Designing an antibody Fv against RNA polymerase subunit omega

The target is omega, a small subunit of DNA-directed RNA polymerase, from Planctomycetota. Its site combines a short strand near the C-terminus with neighbouring helices and loops.

Target sequence: MNYKSLDTLINQVGGPLRLTTLIISRARQLTKKAEPYIETEIDDPVEIAFAELMQNKIMLNDEEKK

Starting antibody: VH: QVQLVQSGAEVKKPGSSVKVSCKASGGTYSNLAISWVRQAPGQGLEWMGWIILKRGITNYAQKFQGRVIITADESSNTAYMELNSLKSEDTAVYYCAKGEQKPDDSNIVIYEGLLDIWGQGTMVTVSS VL: DIVLTQTPLSLPVSLGDQASISCRSSQSVVKYGGDPLLHWYLQKPGQSPKLLIYKASNRASGVPDRFSGSGSGTDFTLKISRVEAEDLGVYFCSQDDEYNRQTFGAGTKLELK

Computed backbone of the complex, before any changes:
């Protein structure tokens, strides 16, 4: 279950490093009390970030920088 | 500001397919998401699905799952909606519309479903 | 499946009247940041829909302050304090589910008496 979901998310985001960057960045925002983009009873910022990604609420910013 | 321009009207026979295009211009497109919404004559609005152009990620309304294919050509900033096995009740104006996205400097973009910019619509008529 | 029920389906008015349009959801509307994900669109005759109100109460850019939205849970209202000719058309409410899939109400036609 988890490995299938992880592989799907890796493909969705475009690579394992990109997925790690997204989840860490979002979890840090949530730890600093950012509002979740989903209604959830989950308290763990990493779990919230994964749920947000699975519900198509967040993605890595692909805009060229910067 | 983004502008969405759609392909022209089409007349189709039952059982065939239609592919409508929606080209984005006049803005930044790295994170663009496009929804498709149709409106049968004299009827309300019906959401069909959406796509994040860069990643090709799609989500479809259950009613259209299996009949609609939404694709994108990121290099031309164009989304496509293909509806298969057309029936007379598929006669409608098909709109593309831009979903709200809120990039920030923390490498994250947020996608919301609200539609703030709409294309001009494409009339698809299905008749024998 | 969430159903949005708009009332009335037709609302005849005179210019200058106050107008009130209701949107009722079959289930509590999903919230984000404390705001319900319920939106209002106006479709003028022969035109594409245009966003008026997002997240229940926020006016979109360029929308006059005579338009206001309110509500929470399952009951939402769009009010127009003084109807002008440019306000005539069909008003749709919509909601986003937890997967950004949208549902629209059937529409309310604002028309002259």
């Amino acid at each position: 279950m988890n490995y299938k979901s992880l592989d799907t998310l890796i493909n969705q985001v475009g690579g394992p490093l990109r997925l790690t960057t997204l989840i860490i960045s979002r979890a840090r925002q949530l730890t600093k009390k950012a509002e979740p983009y989903i209604e959830t009873e989950i308290d763990d910022p990493v779990e919230i970030a994964f749920a947000e990604l699975m519900q198509n609420k967040i993605m890595l910013n692909d805009e060229e920088k910067k | 500001q983004v502008q969405l321009v759609q392909s022209g009207a089409e007349v189709k026979k039952p059982g065939s397919s239609v592919k409508v295009s929606c080209k984005a211009s006049g803005g930044t497109y790295s994170n663009l998401a496009i929804s498709w919404v149709r409106q049968a004559p004299g009827q309300g609005l019906e959401w069909m699905g959406w796509i994040i152009l860069k990643r090709g990620i799609t989500n479809y309304a259950q009613k259209f799952q299996g009949r609609v294919i939404i694709t994108a050509d990121e290099s031309s900033n164009t989304a496509y909606m293909e509806l298969n096995s057309l029936k007379s009740e598929d006669t409608a104006v098909y709109y593309c519309a831009k979903g709200e996205q809120k990039p920030d400097d923390s490498n994250i973009v947020i996608y919301e479903g609200l539609l703030d910019i709409w294309g001009q619509g494409t009339m698809v008529t299905v008749s024998s | 499946d969430i159903v949005l029920t708009q009332t009335p389906l037709s609302l005849p008015v005179s210019l200058g009247d106050q107008a009130s349009i209701s949107c009722r959801s079959s289930q509590s509307v999903v919230k984000y940041g404390g705001d319900p994900l319920l939106h209002w669109y106006l479709q003028k005759p022969g035109q594409s829909p245009k966003l008026l109100i997002y997240k229940a109460s926020n006016r979109a850019s360029g929308v006059p302050d005579r338009f206001s939205g309110s509500g929470s849970g399952t009951d939402f209202t769009l009010k127009i304090s003084r109807v002008e000719a440019e306000d005539l058309g069909v008003y749709f409410c919509s909601q986003d589910d937890e997967y950004n899939r949208q549902t629209f109400g059937a529409g309310t036609k604002l028309e002259l008496k």

All structures and binding effects described here are computed, and none is measured. Antibody residues are marked VH or VL and numbered sequentially along each chain; unmarked residues belong to the target.

At the outset, VH N107, VH V109 and VH Y111 in CDR-H3 pair their backbones with N61, M59 and K57. CDR-H1 meets the loop from N61 to E63, while the light chain lies against P36 to E39 and Q55 to K57. Each round modifies the reference, meaning the best design so far, and is judged against it.

Round 1. How does the VH K102->R/VH I108->V variant stack up against the reference on binding?

Prediction: Roughly level, so neither replacement is kept. VH 102 makes no lasting contact as lysine or arginine. The smaller valine at VH 108 retains isoleucine's packing against S25, R26 and I58 and also meets L22 and Q29, without a net benefit for the pair.

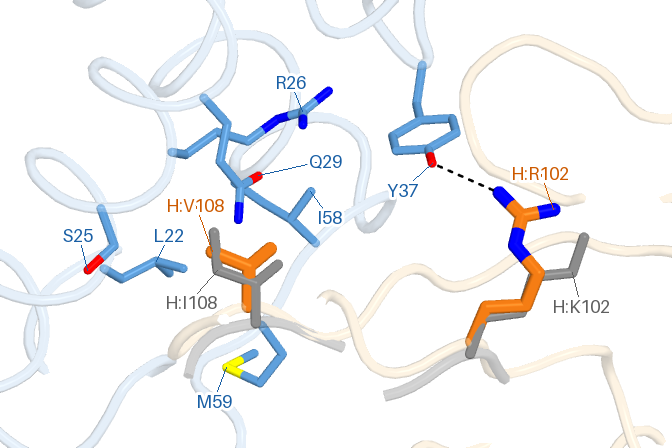
VH I108->V and VH K102->R with target L22, S25, R26, Q29 and I58; old side chains are gray, new ones orange and target residues blue. These views use one predicted model apiece and draw its polar contacts as dashes; the discussion ignores those that don't recur across predictions.

Round 2. Is VH I108->V/VL K31->L/VL Y99->I affinity-enhancing, affinity-reducing or neutral?

Prediction: Affinity-reducing, and the reference stands. VH V108 packs as in round 1, which casts suspicion on the light chain. VL L31 only grazes E39, where lysine makes a backbone hydrogen bond, and VL I99 meets Q55 without an aromatic ring. Either change could be responsible.

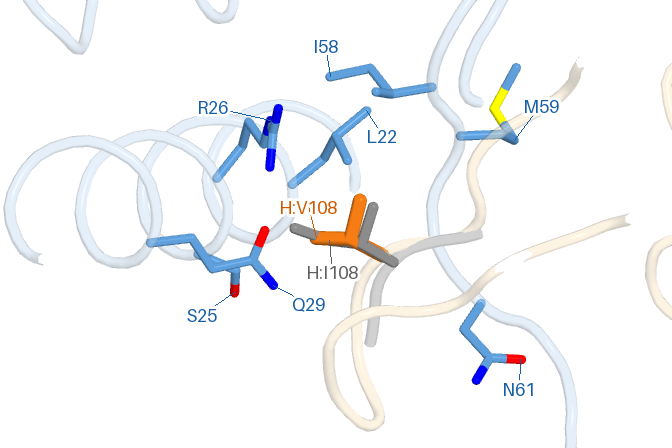
VH I108->V among target L22, S25, R26, Q29 and I58.

Round 3. Would you expect VH N31->W/VL E98->Y to destabilise the complex?

Prediction: Yes, it is likely much less stable, and the pair is dropped. VH N31 hydrogen-bonds to N61 and the D62 backbone. Tryptophan instead lies against M59 and bonds to the L60 backbone, while VH S30 and VH K54 lose D62. Disrupting this polar patch may outweigh the new packing of VL Y98 against Q55.

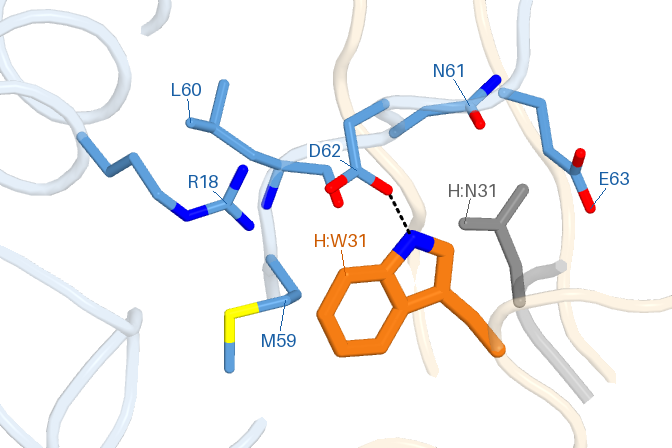
VH N31->W with target M59, L60, N61 and D62.

Round 4. Does VH K54->G/VH G99->R/VH N107->F improve affinity for the target?

Prediction: No, affinity drops sharply, so nothing is kept. Glycine at VH 54 gives up packing against D62, VH R99 finds no steady partner, and VH F107 preserves the backbone bond to N61. VH N31 also trades its original hydrogen bonds for other contacts, possibly part of the cost.

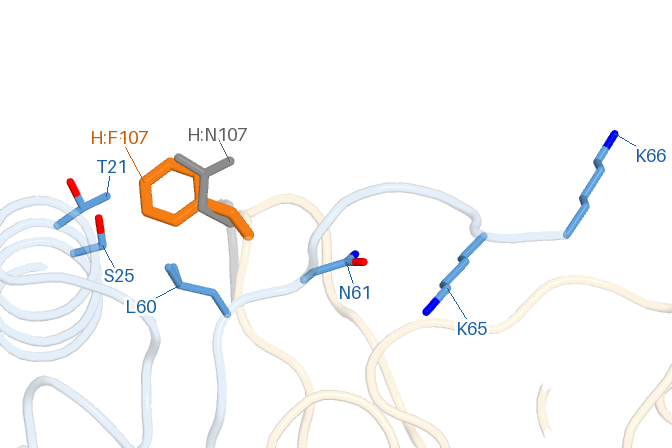
VH N107->F with target T21, S25, L60 and N61.

Round 5. Does VH S30->G/VH I108->V/VH I110->V weaken or strengthen the association?

Prediction: It strengthens it, and this variant becomes the reference. VH V108 adds L22 to its packing partners, and VH V110 stays against Y37. Glycine at VH 30 eases away from D62 and E63, while VH T28 gains a hydrogen bond to E63. Smaller side chains may let the loops settle better, but the credit belongs to the set.

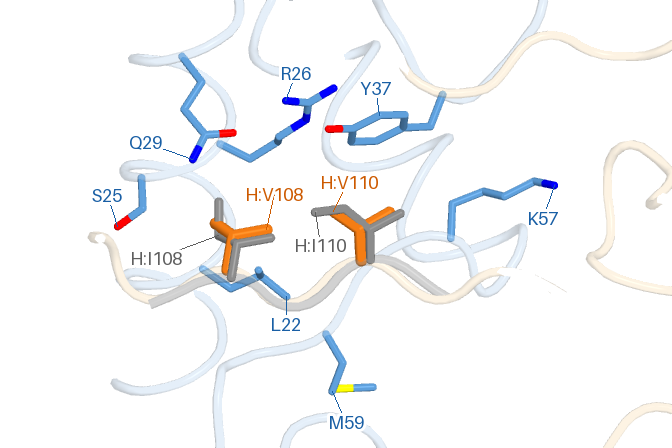
VH I108->V and VH I110->V with target L22, S25, R26 and Y37.

Round 6. Does the VH I57->L/VH N107->D variant bind more tightly or more loosely than the reference?

Prediction: Neither; it binds about as well and is not adopted. Leucine at VH 57 rests against Q12 just as its isomer does. Aspartate at VH 107, similar in shape to asparagine, keeps the backbone bond to N61 and adds a hydrogen bond to S25 with no evident payoff.

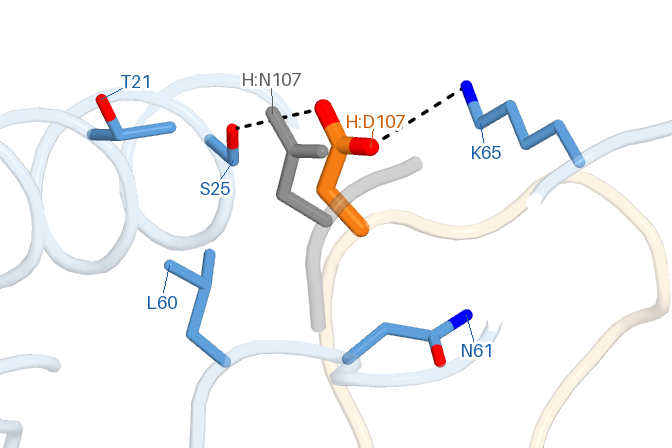
VH N107->D with target T21, S25 and N61.

Round 7. How does VH Y29->E/VH V110->Y compare with the reference on binding?

Prediction: Far behind it, so the reference stays. Beforehand, VH Y29 only brushes E63 and VH V110 sits against Y37. The variant cannot be placed reliably on the target. Crowding near Y37, or an extra negative charge near an acidic loop, is therefore only conjecture.

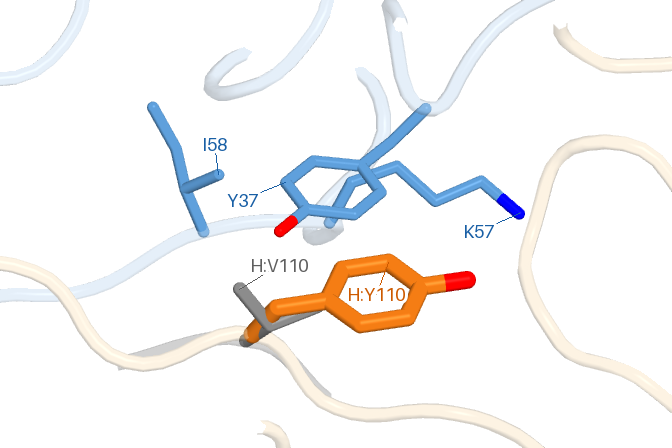
VH V110->Y with target Y37, K57 and I58.

Round 8. Would you classify VH N31->K/VH Y111->I as affinity-enhancing, affinity-reducing or neutral?

Prediction: Strongly affinity-reducing, and both are discarded. VH I111 retains the backbone bond to K57 and packing against M59. Lysine at VH 31, however, loses the bonds to N61 and D62, and VH T28 loses its bond to E63. Together with round 3, this suggests that the short amide of asparagine suits this loop.

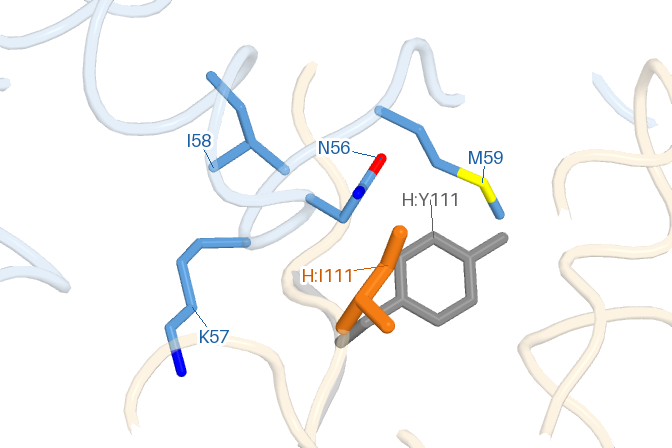
VH Y111->I with target N56, K57, I58 and M59.

Round 9. Would you expect VH T28->E/VH V110->Y/VL G33->H to destabilise the complex?

Prediction: Yes, likely by a wide margin, so none is retained. VH E28 forms a salt bridge with K66, but exchanges threonine's hydrogen bond to E63 for a close approach of like charges. VH Y110 packs against Y37 and K57, and VL H33 bonds to the E35 and P36 backbones. Repulsion or bulk may outweigh these additions; tyrosine at VH 110 also features in round 7.

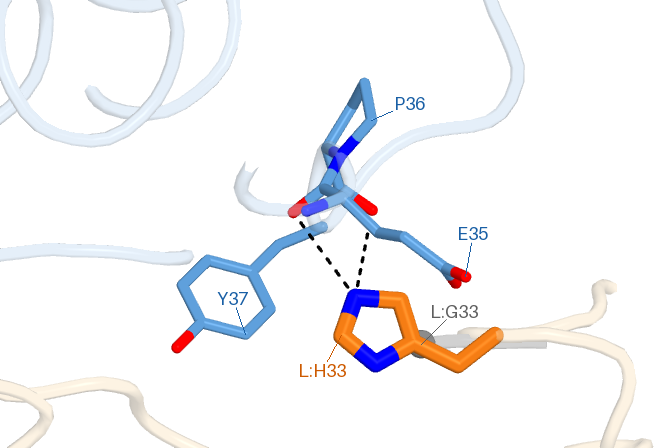
VL G33->H with target E35, P36 and Y37, the old binder overlaid on the new pose.

Round 10. Does VH T28->K/VH V109->F/VL Y99->V improve affinity?

Prediction: No, affinity falls steeply, and the reference holds. The original residues bond to E63, pair with M59 and pack against Q55, respectively. A phenyl ring at VH 109 might crowd the strand pairing, but the modelled arrangement is too uncertain to show a cause.

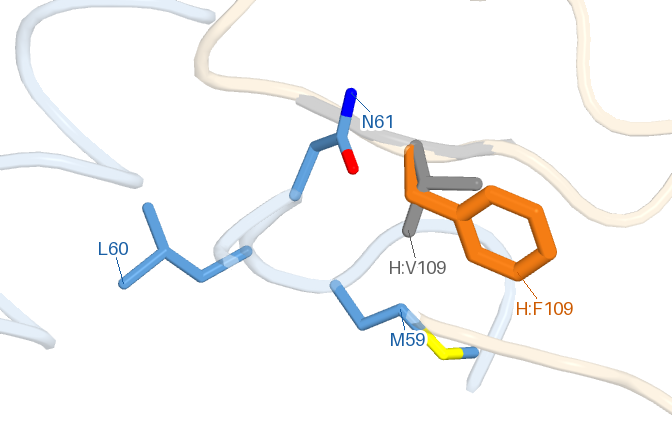
VH V109->F with target M59, L60 and N61.

Round 11. Does VH T28->L/VH N107->Y/VL N100->Y weaken or strengthen the association?

Prediction: It weakens it greatly, and the set is dropped. No dependable complex emerges, so the new contacts are unknown. Leucine lacks the hydroxyl that VH T28 can offer E63, and tyrosine may be too large to reproduce the bonds from VL N100 to N56 and K57.

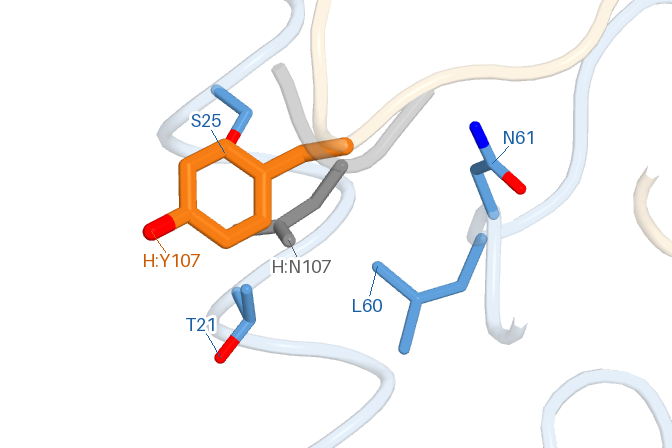
VH N107->Y with target T21, S25, L60 and N61.

Round 12. Does the VL Y32->S/VL D35->T variant bind more tightly or more loosely than the reference?

Prediction: About equally, leaving the reference unchanged. Serine at VL 32 exchanges aromatic packing against Y37 for hydrogen bonds along I38, E39 and T40. VL T35 bonds to E35, where aspartate has no steady contact. The polar gains may simply balance the lost packing.

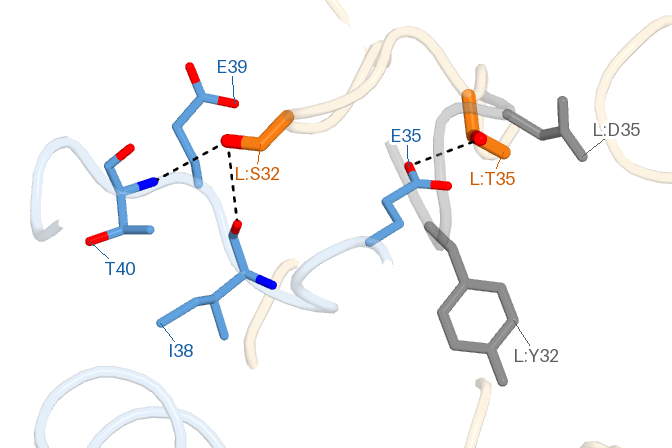
VL Y32->S and VL D35->T with target E35, I38, E39 and T40, the old binder overlaid on the new pose.

Round 13. How does VH D105->S/VH N107->Y stack up against the reference on binding?

Prediction: Roughly level, and neither is carried forward. VH 105 remains peripheral, while VH Y107 keeps the backbone bond to N61 and lays its ring against T21 and S25. A backbone contact can tolerate varied side chains, so the losses in rounds 4 and 11 more plausibly stem from replacements outside VH 107.

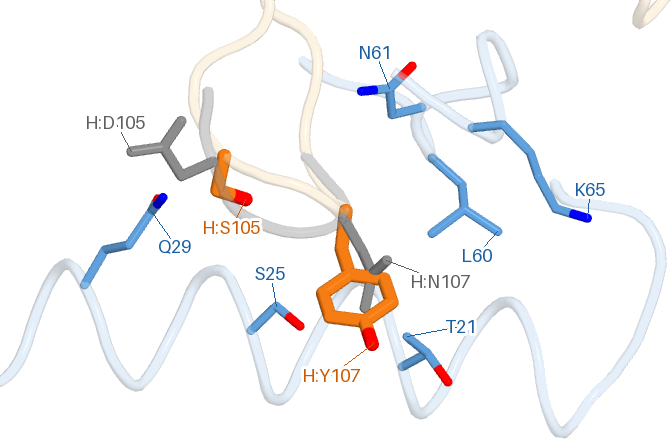
VH N107->Y and VH D105->S with target T21, S25, Q29 and N61.

Round 14. Is VH V109->I/VL Y99->F/VL N100->D affinity-enhancing, affinity-reducing or neutral?

Prediction: Strongly affinity-reducing, so the reference stands. These conservative changes all affect residues that engage the stretch from Q55 to N61. Aspartate, for example, cannot donate a side-chain hydrogen bond to the N56 backbone as VL N100 can. Without a trustworthy structure of the variant, the cause remains open.

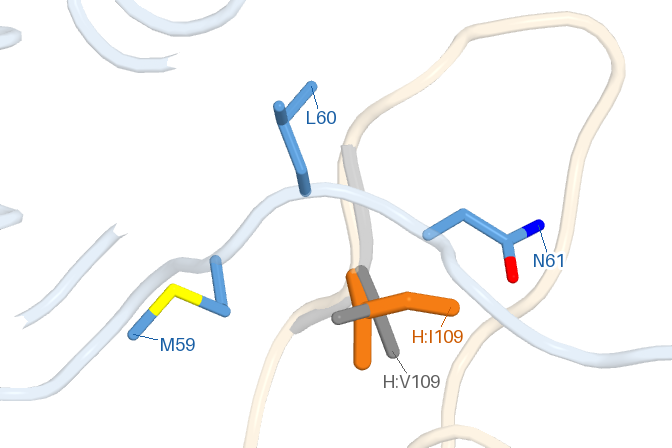
VH V109->I with target M59, L60 and N61.

Round 15. Would you expect VH G30->D/VH D105->P/VL G34->N to destabilise the complex?

Prediction: Yes, likely severely, and all are discarded. Unlike glycine, VH D30 presses against the acidic run of D62, E63 and E64, bonding to the E64 backbone but bringing like charges together. Neither VH P105 nor VL N34 holds a target contact. Repulsion is a plausible cause, as is a change in loop shape.

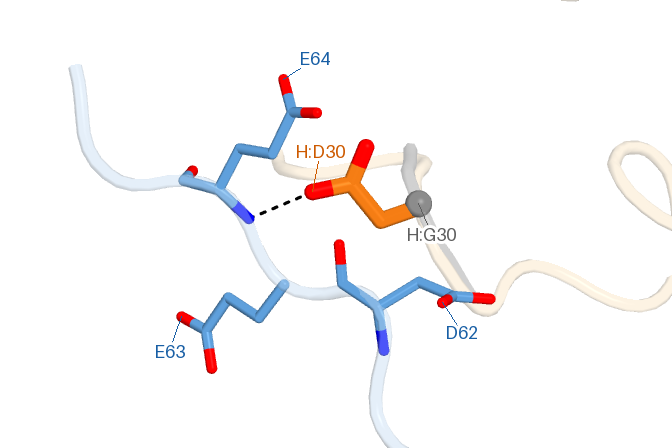
VH G30->D with target D62, E63 and E64.

Round 16. Does VH D104->L/VL Y32->S improve affinity?

Prediction: Yes, affinity improves, and this variant becomes the reference. Where VH D104 has no steady partner, leucine packs against Q29 and Y37. VL S32 keeps contact with Y37 and adds a bond to its backbone. VH D105 takes over from VH S106 in bonding to Q29, and VH R55 leaves M59 and D62 for the N11 and Q12 backbones. Nonpolar cover for Y37 may complement the smaller serine, though neither replacement is tested alone.

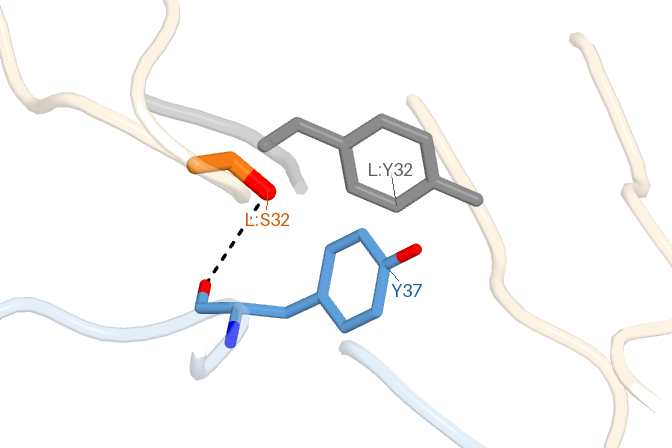
VL Y32->S with target Y37.

Round 17. Does VH G30->H/VH W50->L weaken or strengthen the association?

Prediction: It weakens it greatly, and the pair is rejected. Histidine at VH 30 touches E63 but loses the backbone bond that glycine now makes to it. The bonds from VH T28 to E63 and VH N31 to N61 also disappear. Leucine at VH 50 loses the packing that tryptophan's broad ring makes against N56, so either site could account for the decline.

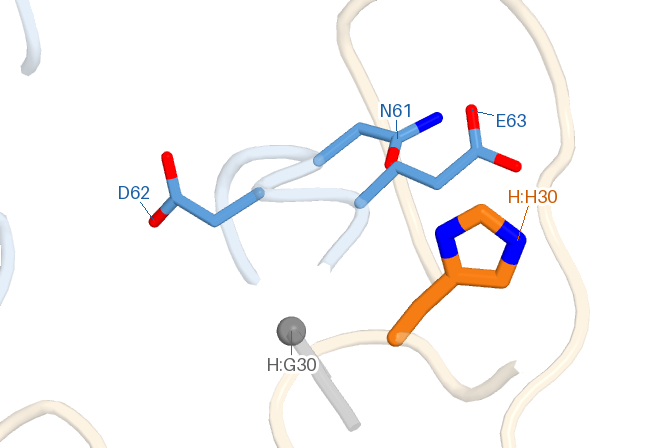
VH G30->H with target N61, D62 and E63.

The best design overall comes from round 16. It carries VH S30->G/VH D104->L/VH I108->V/VH I110->V/VL Y32->S and is predicted to bind far better than the starting antibody, with a confidently modelled interface.

Final antibody: VH: QVQLVQSGAEVKKPGSSVKVSCKASGGTYGNLAISWVRQAPGQGLEWMGWIILKRGITNYAQKFQGRVIITADESSNTAYMELNSLKSEDTAVYYCAKGEQKPLDSNVVVYEGLLDIWGQGTMVTVSS VL: DIVLTQTPLSLPVSLGDQASISCRSSQSVVKSGGDPLLHWYLQKPGQSPKLLIYKASNRASGVPDRFSGSGSGTDFTLKISRVEAEDLGVYFCSQDDEYNRQTFGAGTKLELK

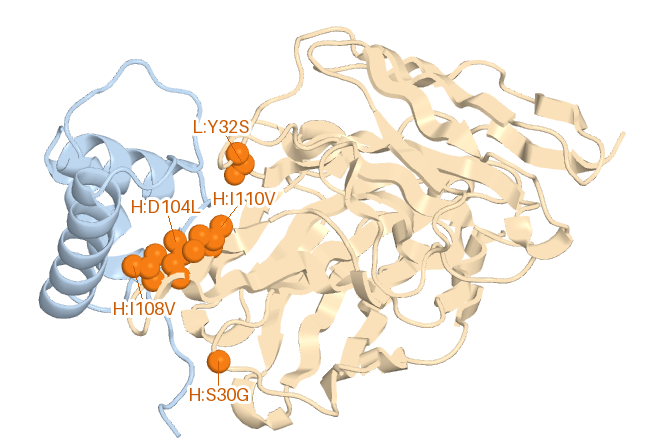
The whole final complex, with the target pale blue, the binder pale orange and side chains that differ from the start as orange spheres.

The predictions favor a binder whose CDR-H3 pairs with the target backbone at N61, M59 and K57 through VH 107, VH 109 and VH 111. Compact valines suit VH 108 to VH 110, facing the helix around L22, the strand at M59 and the ring of Y37. VH 107 appears more permissive, accepting asparagine, aspartate or tyrosine. Around Y37, the favored pairing is a hydrophobic leucine at VH 104 with a small, polar serine at VL 32.

Beside the acidic loop, the predictions favor small, uncharged residues that can hydrogen-bond: VH T28, VH G30 and VH N31. Around Q55 to K57, they favor keeping the aromatic VH W50 and VL Y99 and the amide of VL N100. They argue against negative charge at VH 28 or VH 30, large side chains at VH 30 or VH 31, and aromatic rings at VH 109 or VH 110, although each of these lessons rests on replacements made in combination.